User: How does a nanobody hold on to a site that mixes greasy tryptophans and cysteines with charged side chains, which are costly to bury without a partner? The target is a bacterial CENP-V/GFA domain-containing protein.

Target sequence: MTNPSHEGGCLCGAIRYRAEADAVARTHCHCRSCRLAAGAPSLAWAVFPSAAFRFTRGEPTRYASSPGVTRTFCGRCGSTLTWQDDGEARTIDIASATLDAADAFAPTREIWVAEKLAWDALDPALPHYPGSSRDTQALNR

Starting nanobody: QVQLVESGGGLVQAEGSLRLSCLVSGDIFSYNSMGWYRQAPGKQREFVARINSDDETTYADSVRGRFTISKDNSKKTLYLQMGSLQPEDTAVYYCRLSAHGGYWGQGTQVTVSS

Co-folded model of the target and the binder:
């Protein structure tokens, strides 16, 4: 009865969602796929249990951005919304900047820094991972 | 760094068998979906088979019943056992491990002669 409830959505308001759990991970990703999907030097993610997540308004556009991966975005305004490994459907990543209280979802790690644009900066207080944070020890620790 | 290295490709006659291997360096192996994809000349890369962290498997319709995906967590190796091979199975076969940026091997050539 006391699960947190977090809401968010796209720029134009056509797509809204709700996550009724704490985020299980918060990352800041520099991989090329995330950069291109967002049109930005990086993309911050908050990871939630899929059972706690639902779209509450509208239907996002789905895109198979690489084999076995589904990204969603708003087809009207372009906002990137989610990333999911189709085979690991127990979690879903939400583009954390689209959450209404986005400041509460600060990343705890920098990931895919091997693909970071040279001019983009990293938070020196966070651990830096060349790829996924599950595959290597942090470079700066 | 994570690296995926495929092996086991080669030339085989139709109705033959091959076993592909993909050795994964790093600790990521047991926690992510892994799969095999293939690309024939002039075609888009296509899905072949996937195994997830709970050992659930999925196959493309064109290979179901002929191919078997498996993994050995202790050897950090993904396998594709390919049976009843046909000339249309000729392709470069790629190992993949799912993540935001994704990891791909360099591929191994499989050629099936008639």

Model: It has to cover the nonpolar surfaces while giving the polar groups something in exchange for the water they lose. Every structure and outcome here is a computed prediction, with no experiment behind it. Numbering is sequential along each chain and follows no antibody scheme. Mutations are always in the binder, and each design is compared with the parent, the best design so far.

User: What does Asn32→Met do in CDR1?

Model: It is predicted to be damaging. Asn32 only grazes the target's Glu88, yet with methionine the binder has no reliable pose. A longer, nonpolar side chain may suit this acidic neighbor poorly, but so faint a contact explains little.

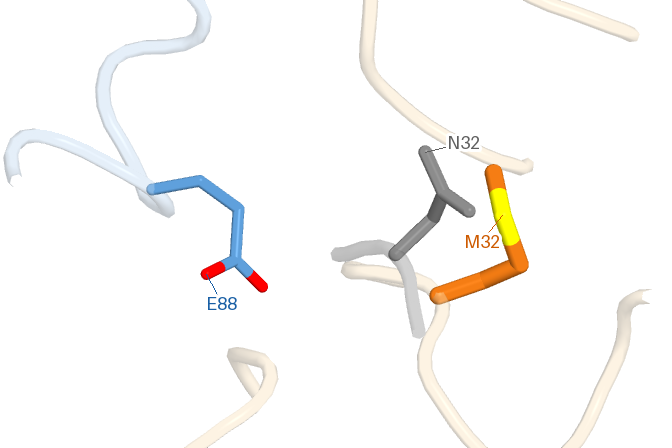
Asn32→Met overlaid on the parent's pose near target Glu88, with the old side chain gray, the new one orange and target residues blue. Throughout, dashed lines are the polar contacts of just the one model drawn; the text goes by what most predictions agree on, which may be fewer bonds.

User: And Ser33→Pro in CDR1 with Asp54→Gly in CDR2?

Model: The predicted effect is negative. The backbone of binder Ser33 hydrogen-bonds to target Glu88, while Asp54 just brushes target Arg90. The design has no dependable placement. Proline constrains the backbone and lacks an amide hydrogen, so it could disrupt that bond, though the glycine may also contribute.

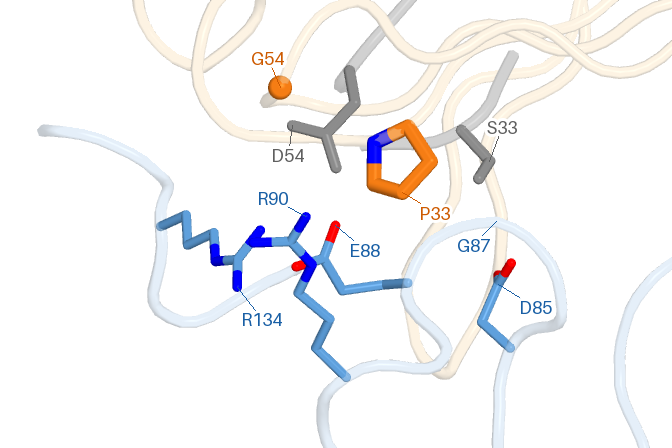
Ser33→Pro and Asp54→Gly, with target Asp85, Gly87, Glu88, Arg90 and Arg134.

User: How about Ile28→Phe in CDR1 with Ala99→Tyr in CDR3?

Model: This pair is predicted to be severely damaging. Ile28 rests against target Asp135, and Ala99 lies at the edge of target Trp83, Trp112 and Ser132. With both enlarged, the pose becomes uncertain. Crowding is plausible, but neither ring can be singled out.

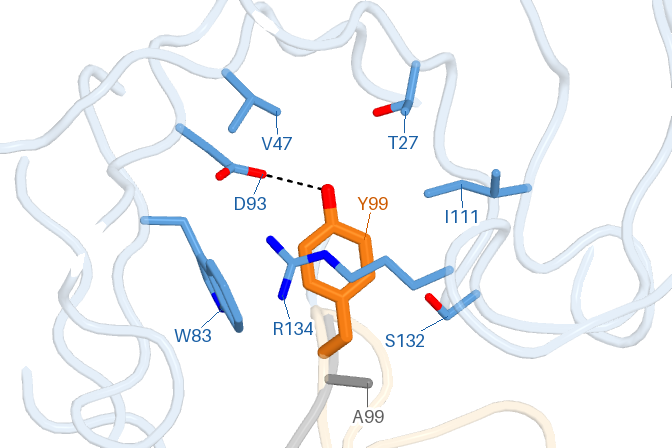
Ala99→Tyr, with target residues including Trp83, Asp93, Ile111 and Ser132.

User: What happens with His100→Ile in CDR3?

Model: The predicted effect is strongly negative. His100 nestles among the target's Cys29, Cys34, Trp45, Trp83 and Asp93, and hydrogen-bonds to that aspartate. Isoleucine yields no convincing pose. The pocket probably needs a flat ring with a polar nitrogen, and a branched hydrocarbon offers neither.

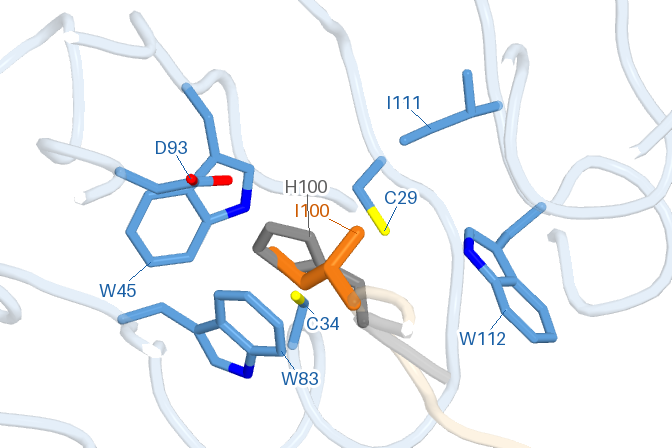
His100→Ile, with target residues including Cys29, Cys34, Trp45, Trp83 and Asp93.

User: What about His100→Leu together with Gly101→Asp?

Model: Again the design is predicted to be severely damaging, with no trustworthy pose. Leucine cannot supply histidine's hydrogen bond to target Asp93 either. However, Gly101, which lightly touches target Cys31 and Trp112, gains a charge at the same time, so the loss cannot be assigned to leucine alone.

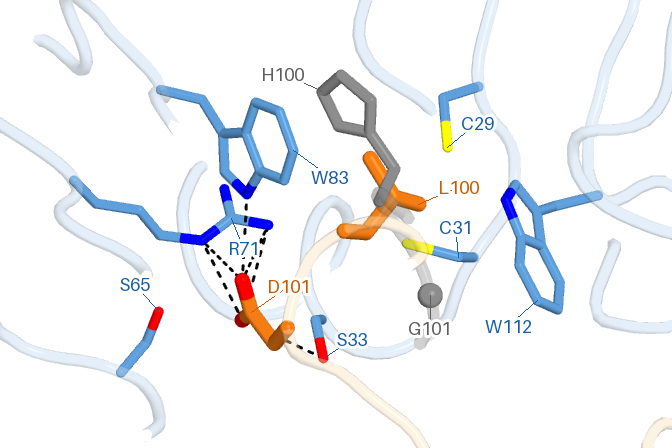
His100→Leu and Gly101→Asp, with target residues including Cys29, Cys31, Arg71, Trp83 and Trp112.

User: And Gly101→Phe by itself?

Model: It has a large negative predicted effect. Glycine's light contact with target Cys31 and Trp112 gives way to an unresolved pose. There may be no room for a ring, or CDR3 may need a backbone turn that glycine makes most easily.

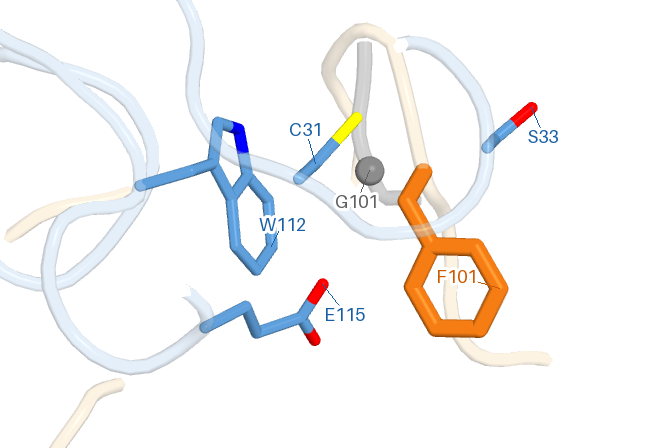
Gly101→Phe, with target Cys31, Ser33, Trp112 and Glu115.

User: How do Ile28→Leu and Ser33→Phe fare?

Model: They are predicted to be damaging, and the binder cannot be placed with confidence. Leucine reshapes the side chain lying against target Asp135, while phenylalanine adds bulk where the binder's backbone bonds to target Glu88. The latter is the bigger chemical change, but their effects are not separated.

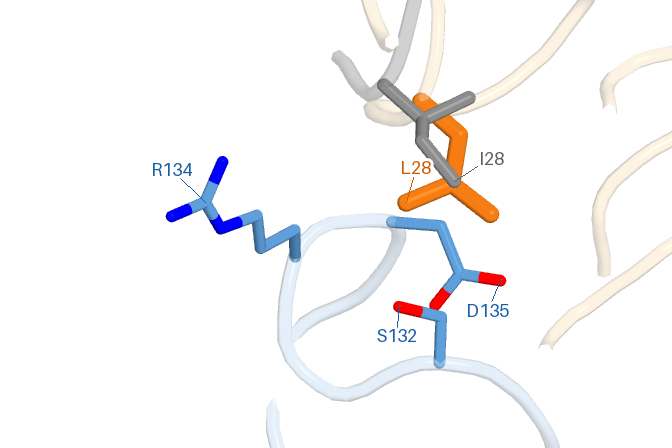
Ile28→Leu overlaid on the parent's pose, with target Ser132, Arg134 and Asp135.

User: What about Ala99→Asn with Gly101→Ile?

Model: The predicted effect is strongly negative. Both original residues skim target Trp112, and the design has no settled pose. Enlarging the small residues on either side of binder His100 may keep it from seating in its pocket.

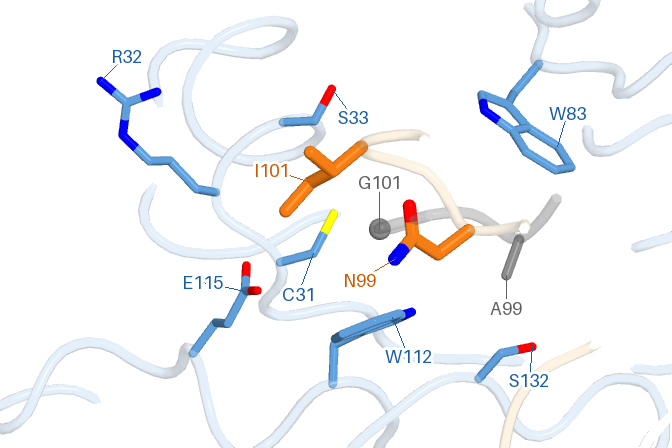
Ala99→Asn and Gly101→Ile, with target residues including Cys31, Trp83, Trp112 and Ser132.

User: And Tyr31→Ser in CDR1 with Asp54→Tyr?

Model: This pair is predicted to be advantageous, and the design becomes the parent. Tyr31 only grazes target Glu88 and Arg134, whereas Ser31 hydrogen-bonds to target Asp135 through both backbone and side chain. Tyr54 lies against target Arg90, which the aspartate scarcely reaches, and binder Ile28 gains packing with target Ser132. A small hydroxyl suits a carboxylate and an aromatic face suits arginine, so either mutation could account for the gain.

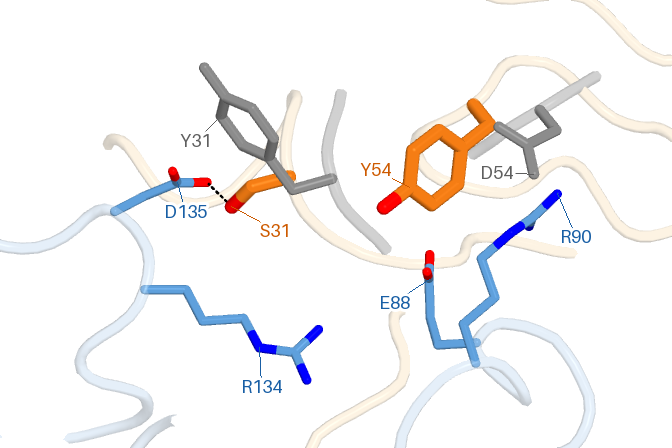
Tyr31→Ser and Asp54→Tyr, with target Glu88, Arg90, Arg134 and Asp135.

User: What does Met34→Leu do in CDR1?

Model: It is predicted to be tolerated, with essentially no change, so the parent stays. Neither side chain makes lasting contact with the target. Binder Ala99 loses the packing it has with target Trp112 in this parent, at no evident net cost.

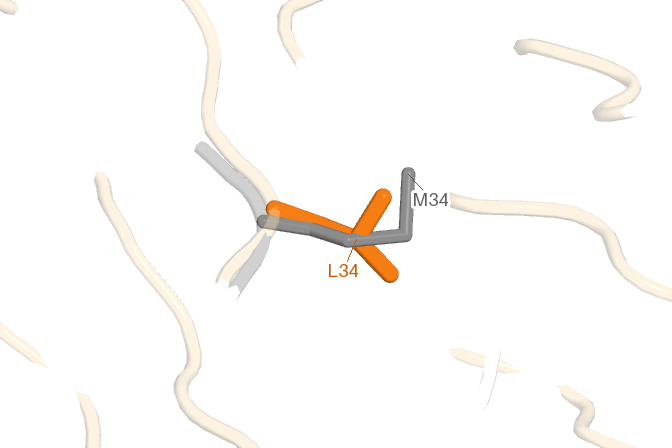
Met34→Leu, with no target residue close enough to be drawn.

User: And Ala99→Met alone?

Model: The predicted effect is negative. Alanine's methyl group sits against target Trp112, and methionine leaves the pose in doubt. Together with the tyrosine and asparagine designs, this suggests a space too tight for larger side chains, even flexible ones.

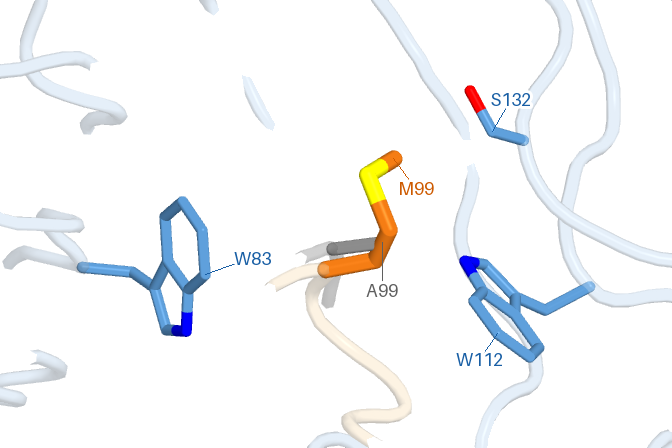
Ala99→Met, with target Trp83, Trp112 and Ser132.

User: How about Ser30→Tyr in CDR1 with Glu56→Ser in CDR2?

Model: The combination is predicted to be damaging. Ser30 brushes target Asp135 and Glu56 forms a salt bridge with target Arg90, but neither replacement keeps a steady contact. Losing the charge pair is the likelier cause, although the tyrosine may share the blame.

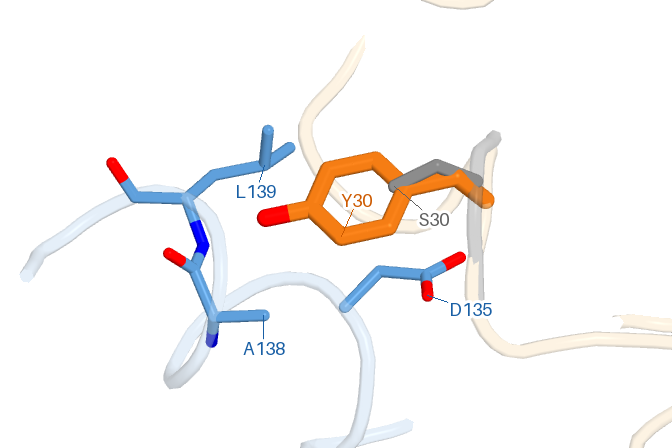
Ser30→Tyr, with target Asp135, Ala138 and Leu139.

User: What does Gly101→Asp do on its own?

Model: Its predicted effect is negative. The slight contact with target Cys31 and Trp112 is again replaced by an unreliable pose. Since charged, aromatic and branched replacements all appear in poorer designs, glycine's size or backbone freedom is probably what matters.

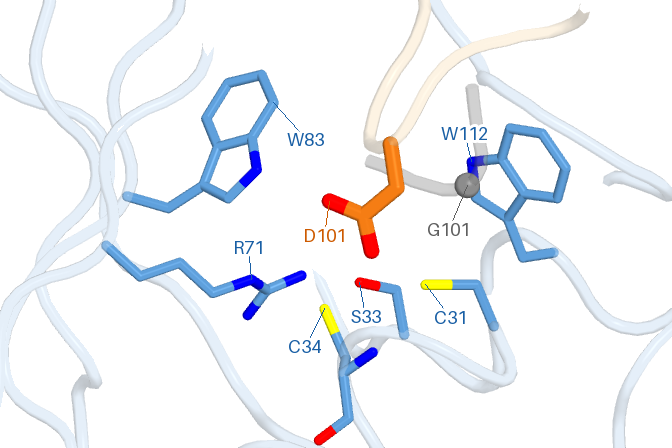
Gly101→Asp overlaid on the parent's pose, with target residues including Cys31, Arg71 and Trp112.

User: And Gly102→Asp, next door in CDR3?

Model: That is predicted to be highly advantageous, and the design becomes the parent. Gly102 hardly meets target Trp112, while Asp102 packs against target Ser66 and the pose shifts. The backbone of binder His100 gains a hydrogen bond to target Arg71, and binder Tyr103 now packs against and hydrogen-bonds to target Glu115. The benefit may come from reseating the loop as much as from the aspartate's own contact.

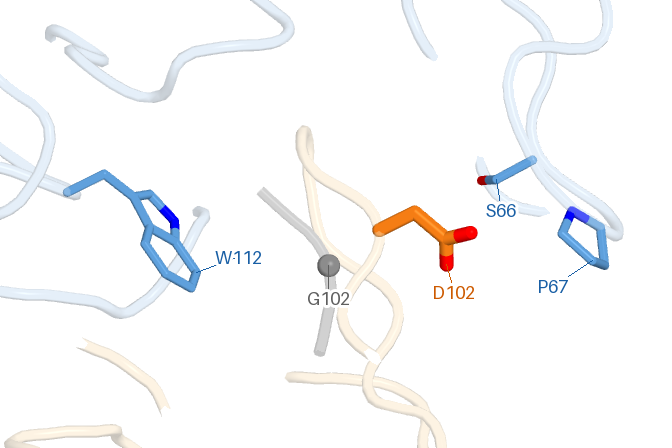
Gly102→Asp, with target Ser66, Pro67 and Trp112.

User: What about Arg50→His in CDR2 with Asp102→Glu?

Model: Together they are predicted to be damaging. His50 barely reaches target Gly87, where arginine packs, and Glu102 trades packing on target Ser66 for glancing contacts with it and nearby residues. The pose moves, and binder Tyr103 leaves target Glu115 for the backbone of target Ser132. Binder Ser33 also replaces Ser98 as a hydrogen-bond partner of target Asp85. Glutamate keeps the charge but may be too long, though His50 could equally be responsible.

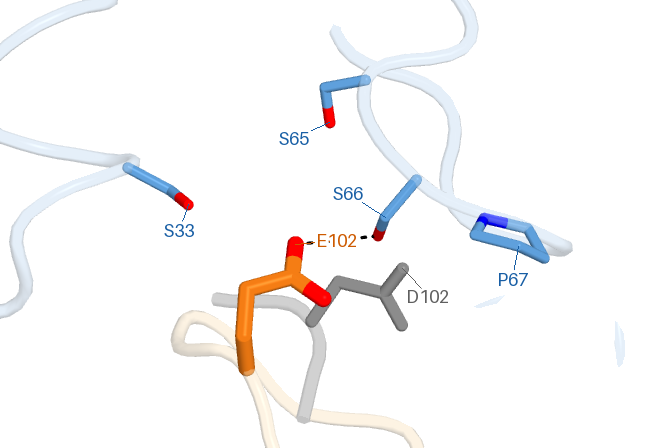
Asp102→Glu, with target Ser33, Ser65, Ser66 and Pro67.

User: And Phe29→Ile in CDR1 with Asp102→Gly?

Model: The predicted effect is strongly negative. Phe29 packs against target Tyr129, a contact isoleucine does not hold, and glycine gives up target Ser66. The pose shifts, breaking the bond from binder His100 to target Arg71 and the packing of binder Arg96 and Ala99 on target Pro67 and Trp112, respectively. New contacts elsewhere do not compensate. Undoing the helpful aspartate could explain much of this, so the cost of Ile29 is unclear.

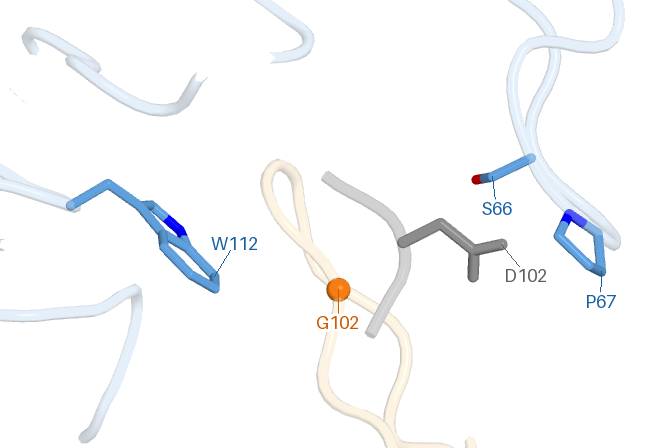
Asp102→Gly, with target Ser66, Pro67 and Trp112.

User: What does Ser98→Ala do in CDR3?

Model: It is predicted to be advantageous, and it is carried forward. Ser98 hydrogen-bonds to target Asp85, whereas alanine only lightly touches Asp85 and target Val69. Binder Tyr103 also loses packing with target Glu115 while keeping its hydrogen bond. These contacts do not explain the gain, although the serine's bond may not repay the cost of stripping water from it.

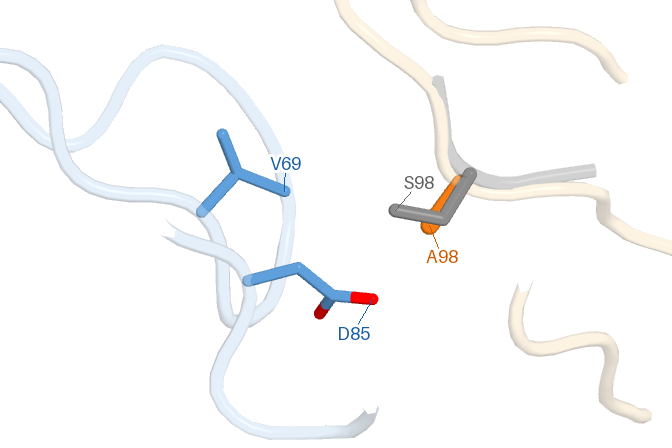
Ser98→Ala, with target Val69 and Asp85.

User: Which design is best overall?

Model: The one carrying Tyr31→Ser, Asp54→Tyr, Ser98→Ala and Gly102→Asp. It has a confidently modelled interface, and the predicted effect relative to the start is strongly positive.

Its sequence: QVQLVESGGGLVQAEGSLRLSCLVSGDIFSSNSMGWYRQAPGKQREFVARINSYDETTYADSVRGRFTISKDNSKKTLYLQMGSLQPEDTAVYYCRLAAHGDYWGQGTQVTVSS

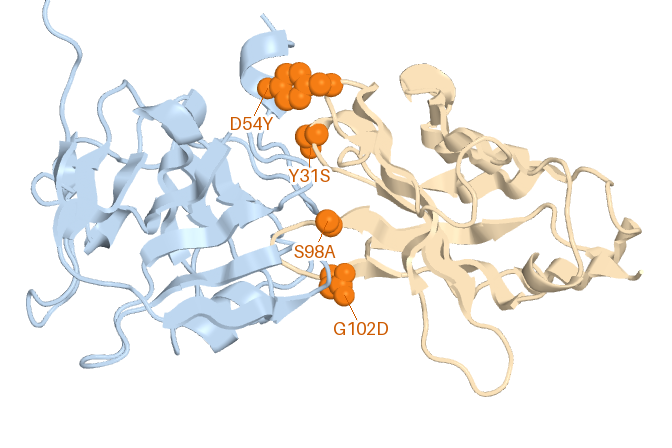
The final complex, with the target pale blue, the binder pale orange and side chains that differ from the start as orange spheres.

User: So what does this target want from a binder?

Model: The predictions favor a CDR3 with His100 in the target's cysteine- and tryptophan-lined pocket, bonded to target Asp93 and Arg71. Around it they favor small residues at 98, 99 and 101, a short acidic Asp102 against target Ser66, and Tyr103 spanning target Trp112 and Glu115. Binder Tyr37, Arg96 and Trp104 cover target Pro67, although those positions are untested.

Beyond CDR3, the modelled interface uses binder Ser33, Asn52 and Ser53 to hydrogen-bond with the target's Gly87 and Glu88, and an aromatic Tyr54 and acidic Glu56 to meet target Arg90. Binder Ile28 packs against target Trp112, Gly131 and Ser132. Ser31 arrives with Tyr54, but its bonds to target Asp135 are not among the final contacts, so its role is less certain.

The predictions argue against an aliphatic residue at 100, anything larger at 99 or 101, methionine at 32 and a return to glycine at 102. More tentatively, since these mutations come in pairs, they disfavor proline or bulk at 33 and loss of the charge at 56.